A proline in a glycine-rich loop marked the binding site on the target, a Barwin domain-containing protein from Xylariomycetidae fungi, whose sequence here may represent a single domain. Against it stood an 80-residue minibinder, which met the site with its N-terminal loop and first two helices. All structures and changes in binding described here came from computation, not from experiment.

Target sequence: MLRPLFLTAAFATLGFGLPAIDKGPVGMDPTKAFNGWMTWYDKEGGLGIKPGACGEINYKNQKIVALNKYQFAELSNSANPNNAAVCHKKIRIKHEGRETDAEVTDQCDGCGYGDIDGTQAVFNELVGGLGAGNVSVTWSFK

Starting binder: QKKRRYGYPKISFSQFVKNLKEMIKHALDDDDDDDADEFEENAKELVDYVIEQNNEDKEKYKKVGKIIILIYKIKKKLKQ

Predicted structure:
């Protein structure tokens, strides 16, 4: 199936009547939405066992996501990923009329731009089960 | 389908200690007895991970790991 992942309003962030955007390494404009796939991960991906990119171990009942490596890198202001500016930032995720908030605490190396990989808590809240494995979402920083 | 995480990032000793403390808290808040075996294995894996990253301090990380596992076992018995 073709992916109409086309930039629509990205060019509107050039400062003409839009809210001011911090020009530093922090491009977390809450008016900018991203489209991507959401998946979920568990112990097989290291959840509850291994530290995520932000240095903490996370658990399946926490509402956190691993951000795709491309945006994680764009939003990092440090060589140490544990100190990345994106660490602990909150996002709002939307799927088929449902929405939830989650915190960025990890990096997803196998994700594409716009993708996020959430805990079971996030995925279940948006989807109502884990069986789909992969759903389309829209998300933004808060 | 599971996606690979970025490799295990290097963490500081203070973050290592914080991760172990959170691991105890998580394990004690769960009433499932299987968590006792899982905690010890997870703590040892974290120790092994940080030792791989920090050649000069591996005895320090090992000692803290052993202490934390002992503390967990004691606290679990006192909770009963």
């Amino acid at each position: 199936m073709l992916r109409p992942l086309f930039l629509t309003a990205a060019f509107a962030t050039l400062g003409f009547g839009l809210p001011a955007i911090d020009k530093g390494p922090v491009g977390m404009d809450p008016t900018k939405a991203f489209n991507g796939w959401m998946t979920w991960y568990d112990k097989e991906g290291g959840l509850g066992i291994k530290p995520g990119a932000c240095g903490e171990i996370n658990y399946k009942n926490q509402k956190i996501v691993a951000l795709n490596k491309y945006q994680f890198a764009e939003l990092s202001n440090s060589a140490n990923p544990n100190n990345a500016a994106v660490c602990h930032k909150k996002i709002r995720i939307k799927h088929e009329g449902r929405e939830t908030d989650a915190e960025v605490t990890d990096q997803c190396d196998g994700c594409g731009y716009g993708d996020i990989d959430g805990t079971q808590a996030v995925f279940n809240e948006l989807v109502g089960g884990l069986g789909a494995g992969n759903v389309s979402v829209t998300w933004s920083f808060k | 389908q599971k996606k690979r995480r970025y490799g295990y990032p290097k963490i500081s000793f203070s973050q290592f200690v914080k991760n172990l403390k959170e691991m105890i808290k998580h394990a004690l808040d769960d009433d499932d007895d299987d968590d006792a075996d899982e905690f010890e294995e997870n703590a040892k894996e974290l120790v092994d991970y940080v030792i791989e990253q920090n050649n000069e301090d591996k005895e320090k990380y090992k000692k803290v790991g052993k202490i934390i596992i002992l503390i967990y076992k004691i606290k679990k018995k006192l909770k009963q």

Each variant was made from, and compared with, the best design so far, called the baseline. Mutated residues always belong to the binder, and the partners they contact to the target.

## Variant 1: R5Q

Arg5, in the N-terminal loop, lay against the target's Tyr41 and formed a salt bridge with Asp106. With R5Q, the binder was predicted to hold the target about as firmly, and the baseline stayed. Gln5 rested on Cys108 and Asp109, while binder Asp35 paired with target Lys43. The original salt bridge appeared replaceable.

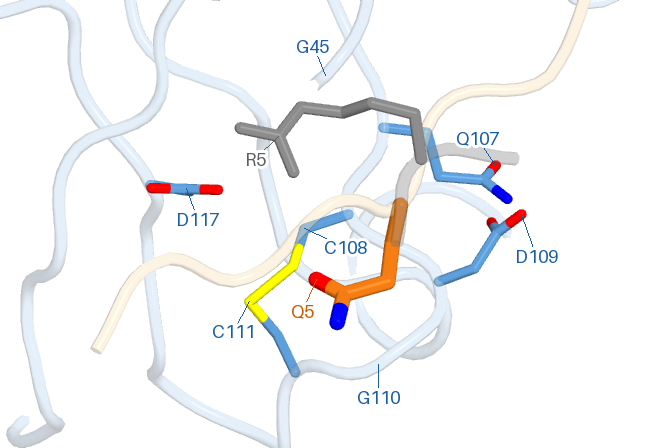
R5Q near target Cys108 and Asp109, with the old side chain gray, the new one orange and target residues blue. These views use one predicted model apiece and draw its polar contacts as dashes; the text follows the consensus of the predictions, so the two can differ.

## Variant 2: K2M, Y8D, I11Y

Among these loop residues, Lys2 touched Trp40, Tyr8 lay along Lys50 and hydrogen-bonded to it, and Ile11 met Pro51 and Gly55. The predicted effect on affinity was detrimental, and the variant was dropped. It could not be placed reliably on the target, so no single mutation could be blamed.

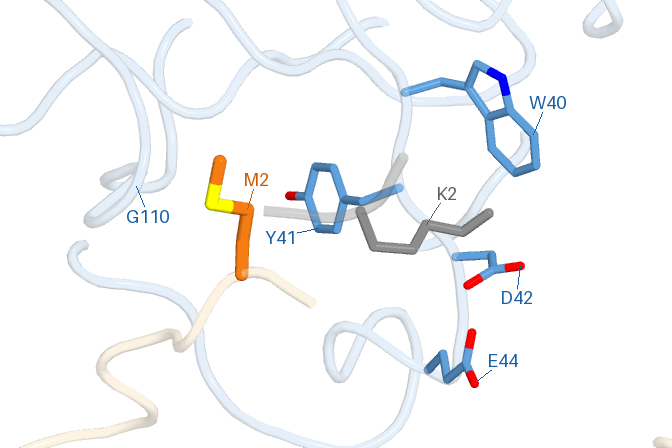
K2M, overlaid on the earlier design's pose, near target Trp40 and Tyr41.

## Variant 3: K2Y, Y49V

Lys2 touched Trp40, and Tyr49 in the second helix covered the target's Pro51. The variant showed poorer predicted binding and was set aside. Its position was again uncertain. Valine may have been too short to replace the ring against proline, although both unplaced variants had also lost Lys2.

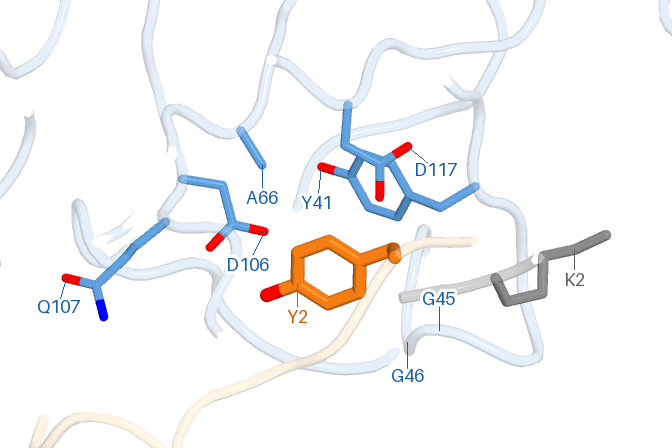
K2Y, overlaid on the earlier design's pose, near target Tyr41 and Asp106.

## Variant 4: K3R

Lys3 lay against Thr39, Cys108 and Cys111 and paired with Asp115. With K3R, the binder was expected to hold the target about as firmly, leaving the baseline in place. Arg3 bridged to Glu44 instead, apparently trading one acidic partner for another.

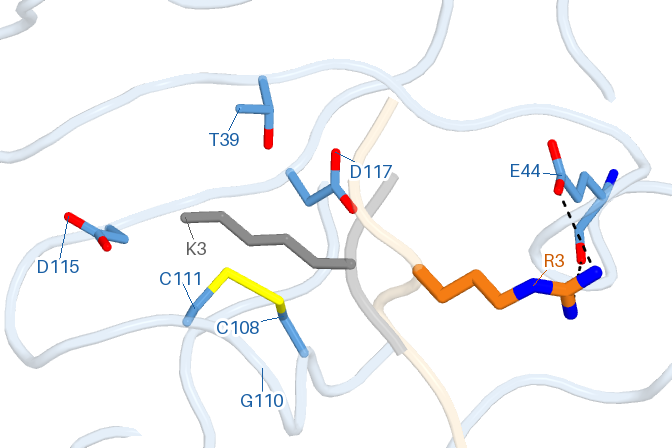
K3R among target Thr39, Glu44 and Asp115.

## Variant 5: Y6N, E45K

Tyr6 touched Gln107, and Glu45 in the second helix formed a salt bridge with Lys50. No clear effect on affinity was expected, and neither mutation was kept. Asn6 still met Gln107, while Lys45 leaned on Ile49. That a charge reversal was tolerated suggested the bridge contributed little.

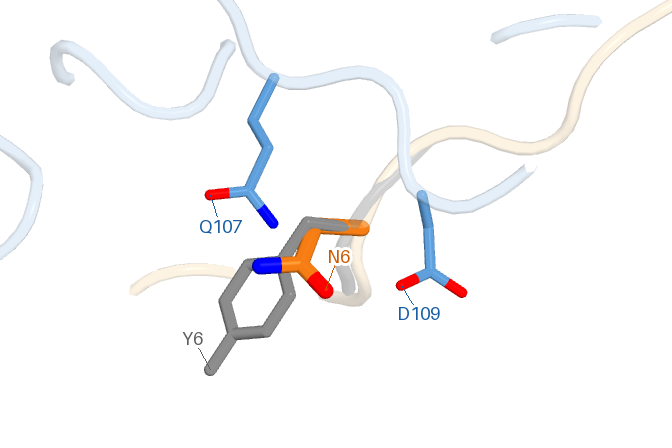
Y6N beside target Gln107 and Asp109.

## Variant 6: L46H

Leu46, in the second helix, sat against the target's Pro51 and Ile57. The L46H variant showed better predicted binding and became the baseline. His46 kept both contacts and added a hydrogen bond to the backbone of Ile49. Its ring probably suited a spot where nonpolar side chains bordered exposed backbone. Meanwhile, binder Tyr6 and Tyr49 replaced Tyr8 against target Lys50.

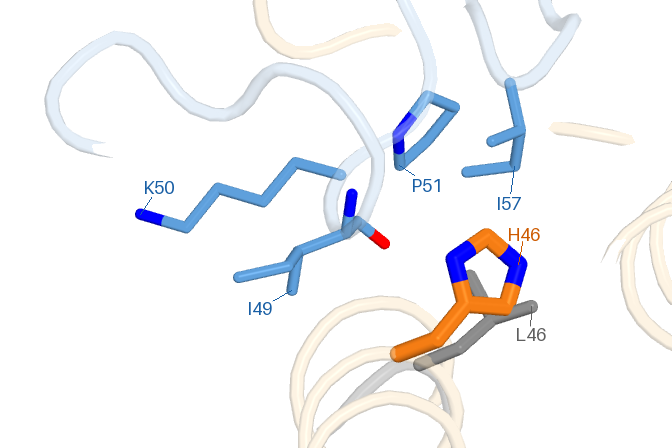
L46H among target Ile49, Pro51 and Ile57.

## Variant 7: Y6S

Tyr6 now lay against Lys50, Gly52 and Asp106. With Y6S, the binder was predicted to hold the target about as firmly, and the mutation was not adopted. Ser6 only grazed Asp106, Gln107 and Asp109, so the tyrosine had seemingly added little for its size.

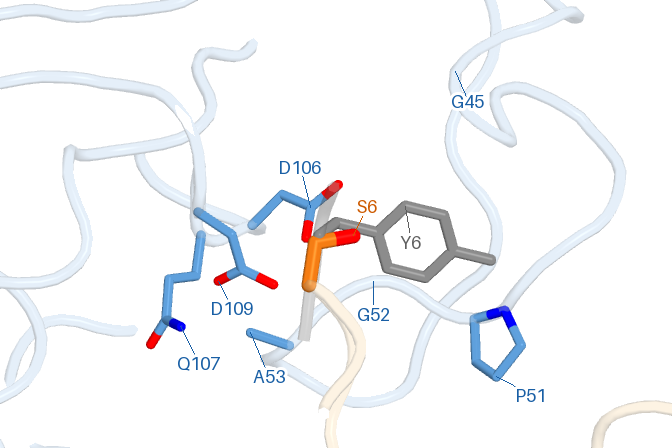
Y6S near target Asp106, Gln107 and Asp109.

## Variant 8: P9I

Pro9, in the N-terminal loop, rested on Gly52, Ala53 and Asn82. The expected effect on affinity was negligible, and proline stayed. Ile9 met Pro51, Ala53 and Pro81, suggesting that another compact, nonpolar side chain could cover this patch.

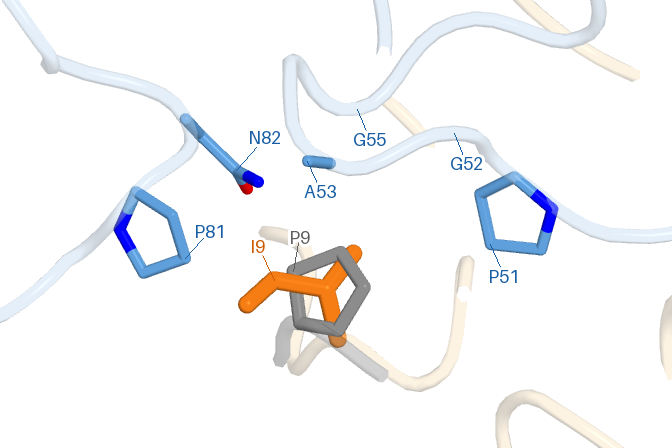
P9I near target Pro51, Ala53 and Pro81.

## Variant 9: P9K, H46L, K58P

Pro9 touched Gly52, Ala53 and Asn82, His46 bonded to the Ile49 backbone, and Lys58 in the third helix had no lasting partner. The variant showed far poorer predicted binding and was discarded. Lys9 reached only Pro81, and Leu46 kept Pro51 and Ile57 but lost the hydrogen bond. Proline may also have disturbed the third helix; the three effects could not be separated.

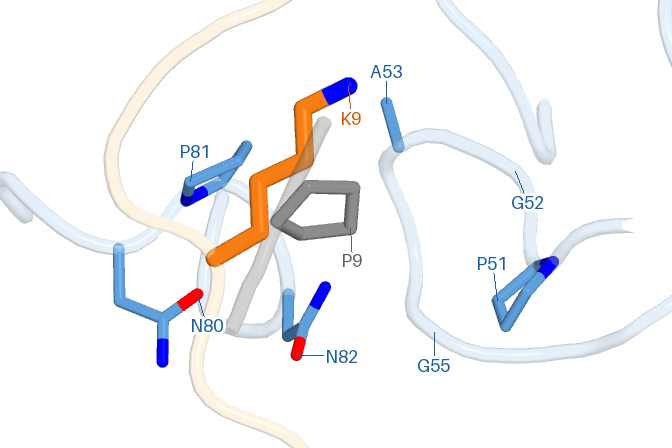
P9K near target Gly52, Ala53 and Pro81.

## Variant 10: Y6H, G7K

Tyr6 met Lys50, Gly52 and Asp106, while Gly7 only brushed Gln107 and Asp109. With Y6H and G7K, the binder was predicted to hold the target more firmly, and this became the baseline.

His6 settled against Tyr41, Cys108 and Asp117 and hydrogen-bonded to both Asp106 and Asp117. Lys7 touched Pro81 and Gln107, pairing backbone to backbone with the latter. Binder residues 5 and 8 also gained bonds to the backbones of Gly110 and Gly45, respectively. Histidine, with two ring nitrogens, plausibly suited the two aspartates, but neither mutation was tested alone.

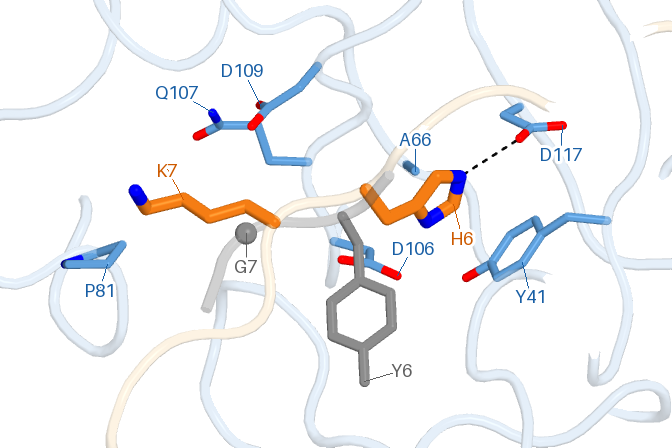
Y6H and G7K near target Tyr41, Asp106, Gln107 and Asp117.

## Variant 11: R4K, R5P, A36D

Arg4 hydrogen-bonded to Thr39, lay against Cys108 and Cys111, and paired with Asp115. Arg5 made backbone bonds with Asp109 and Gly110, and Ala36 in the second helix had no regular contact. The predicted effect on affinity was beneficial, and all three mutations entered the baseline.

Lys4 rested on Thr39, Cys108 and Gly110, Pro5 preserved the backbone pairing, and Asp36 stayed clear of the target. Binder Lys7 gained Ala53. Salt bridges to target Asp115 and Lys43 were lost, so the contacts did not readily explain the gain. Proline may have stiffened the loop in its bound shape, though its share was not isolated.

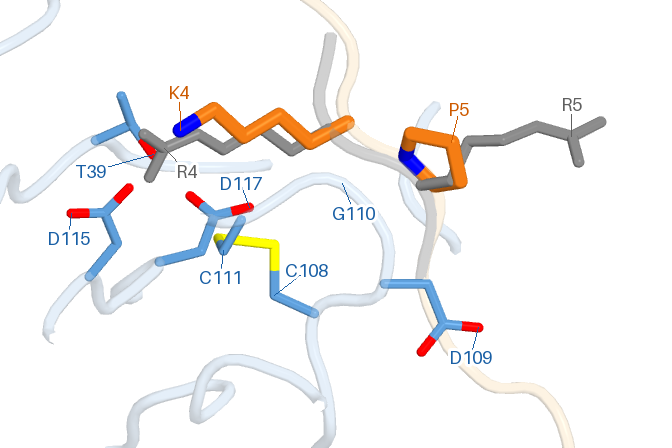
R4K and R5P near target Thr39, Cys108, Asp109 and Gly110.

## Variant 12: E45Q

Glu45 now leaned on Ile49. The E45Q variant showed essentially unchanged predicted binding and was not retained. Gln45 made the same contact, supporting the inference that charge mattered little here.

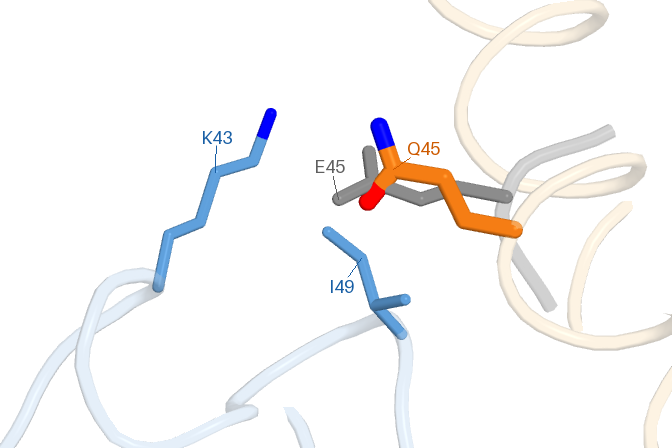
E45Q near target Lys43 and Ile49.

## Variant 13: P9K, N54D

Pro9 now covered Pro51, Gly52 and Ala53, whereas Asn54, in a later loop, had no lasting partner. With both mutations, the binder was predicted to hold the target less firmly, and the baseline stood. Lys9 touched only Pro81, and binder Lys7 lost Ala53. Since Asp54 made no regular contact either, the uncovered patch was the likelier cause.

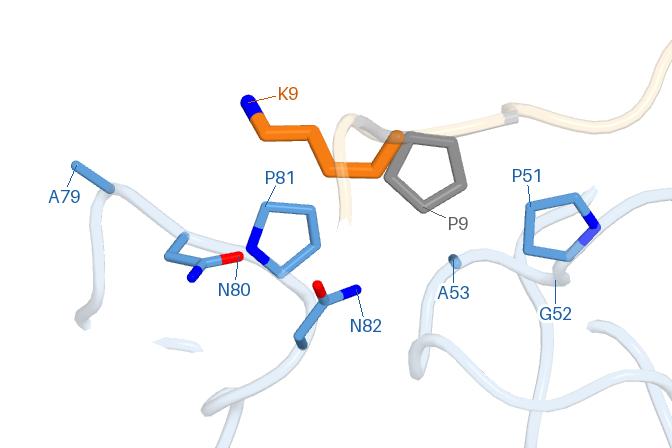
P9K near target Pro51, Gly52, Ala53 and Pro81.

## Variant 14: P5Y, N19M, E22L

Pro5 paired with the backbone of Asp109 and Gly110. In the first helix, Asn19 bonded to the Gly55 backbone and touched Glu56 and Ile57, while Glu22 grazed Tyr59. The predicted effect on affinity was strongly detrimental, and the variant was rejected.

Tyr5 kept the backbone bonds, and Leu22 still only skimmed Tyr59. Met19 met Pro51 and Ile57 but lost the bond to Gly55, and binder residues 3, 4 and 7 each shed a contact. The missing bond, a looser loop or both may have been responsible.

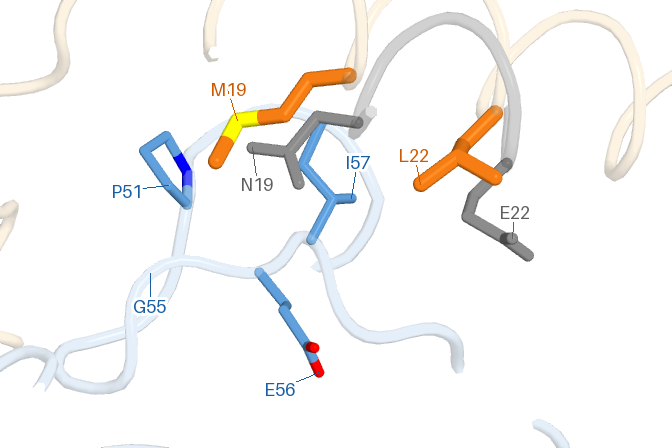
N19M and E22L near target Pro51, Gly55, Glu56 and Ile57.

## Variant 15: Q15R, M23H, H26W

Along the first helix, Gln15 touched Gly55, Met23 brushed Gly48, Ile57 and Tyr59, and His26 lay against Tyr59. The variant showed much poorer predicted binding and was not kept.

Arg15 paired with Glu56, His23 hydrogen-bonded to Tyr59, and Trp26 spread over Tyr59, Asn61 and Gln62. However, binder Lys7, Pro9 and Asn19 lost Ala53, Gly52 and Glu56, respectively. The new side chains may have pushed the binder off its closer fit, although the contacts hardly explained so large a decline.

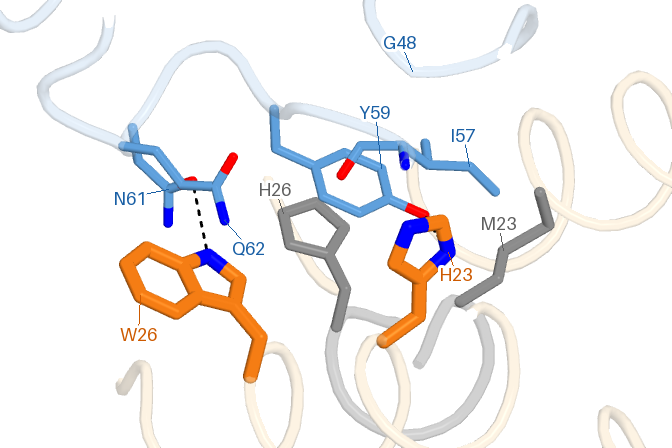
M23H and H26W near target Tyr59, Asn61 and Gln62.

## Variant 16: K4G, Y49K

Lys4 rested on Thr39, Cys108 and Gly110, and Tyr49 covered Lys50 and Pro51. With K4G and Y49K, the binder was predicted to hold the target far less firmly, so both were dropped. Gly4 merely skimmed Gly110, Lys49 found no stable partner, and binder Pro5 lost its bond to Gly110. Glycine probably loosened the loop, while lysine removed a ring and put positive charge near Lys50. Either could have dominated.

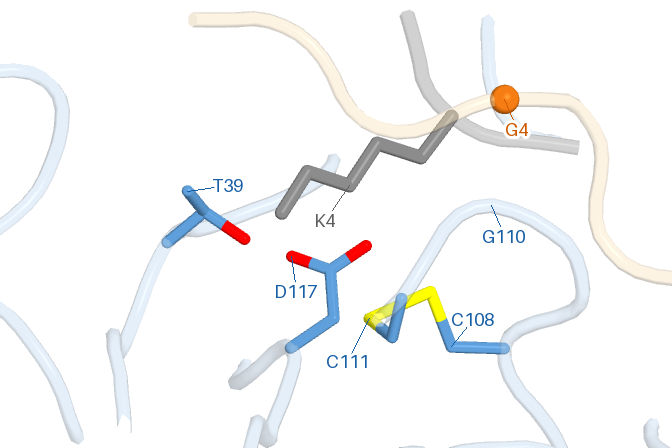
K4G near target Thr39, Cys108 and Gly110.

## Variant 17: P9K, L70K

Pro9 covered Pro51, Gly52 and Ala53, and Leu70 in the third helix had no regular target contact. The expected effect on affinity was detrimental, and the baseline remained. Lys9 again reached only Pro81, while binder Lys4 and Lys7 lost Gly110 and Ala53. Lys70 stayed off the interface, again pointing toward position 9.

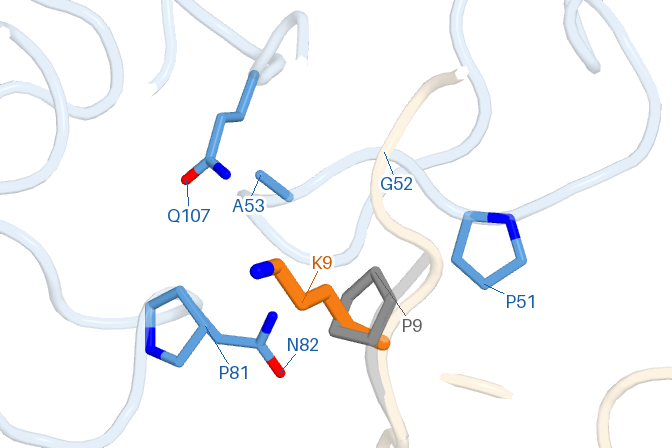
P9K near target Pro51, Ala53 and Pro81.

## Variant 18: P9K

Here only Pro9, lying over Pro51, Gly52 and Ala53, was replaced. The P9K variant showed poorer predicted binding and was set aside. Lys9 left that patch for Pro81, and binder Lys4 and Lys7 lost the same contacts as before. This mutation thus sufficed for a predicted loss, probably because a long, charged side chain could not cover the small nonpolar surface as proline or isoleucine had.

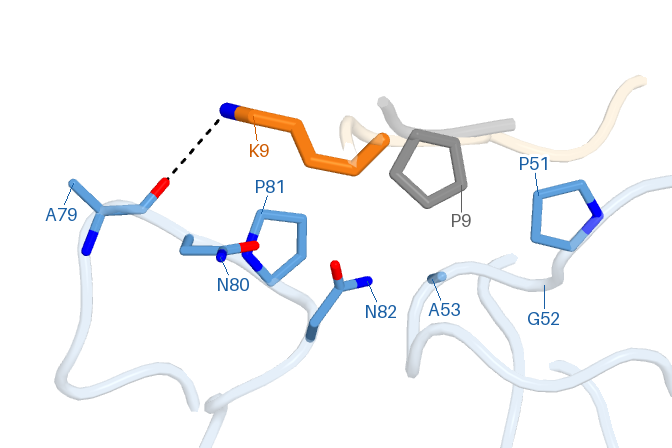
P9K near target Gly52, Ala53, Pro81 and Asn82.

## Variant 19: P9K, K44Q

Pro9 covered the same three residues, and Lys44 in the second helix had no lasting partner. With P9K and K44Q, the binder was predicted to hold the target much less firmly, and the variant was discarded. The shifts seen with Lys9 alone largely recurred, and binder His6 also lost its bond to Asp106. That may have deepened the decline, but Gln44 made no regular contact, and its role remained unexplained.

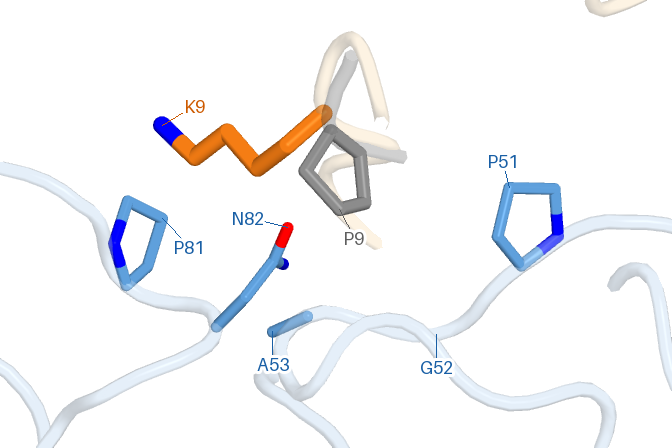
P9K near target Pro51, Gly52, Ala53 and Pro81.

## The final design

Variant 11 was the best overall, carrying R4K, R5P, Y6H, G7K, A36D and L46H. It was predicted to bind far better than the starting design, with a confidently modelled interface.

Final binder: QKKKPHKYPKISFSQFVKNLKEMIKHALDDDDDDDDDEFEENAKEHVDYVIEQNNEDKEKYKKVGKIIILIYKIKKKLKQ

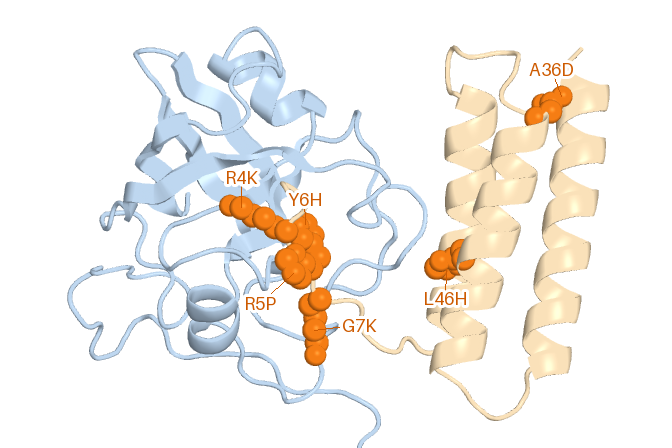
The final complex, with the target pale blue, the binder pale orange and side chains differing from the start as orange spheres.

The predictions favored a binder that engaged two regions. Along target residues 106 to 110, they favored backbone pairing through binder positions 5 and 7, with histidine at 6 bonding to Asp106 and Asp117. Lysine at 4 and 7 and proline at 5 accompanied this arrangement, though each was introduced with other mutations.

Around the target's Pro51, they favored close nonpolar cover combined with bonds to exposed backbone. This meant proline or isoleucine at binder position 9 and histidine at 46, the one gain traced to a single mutation. Less directly, they supported keeping Ile11, Asn19 and Tyr49, each replaced only in combinations that fared worse.

The predictions argued most clearly against lysine at 9 and, more tentatively, against glycine at 4, valine or lysine at 49, and the combined substitutions tried along the first helix. Exchanging salt bridges at positions 3, 5 and 45 made little predicted difference, suggesting that this site rewarded close fit and well-placed hydrogen bonds more than charge pairing.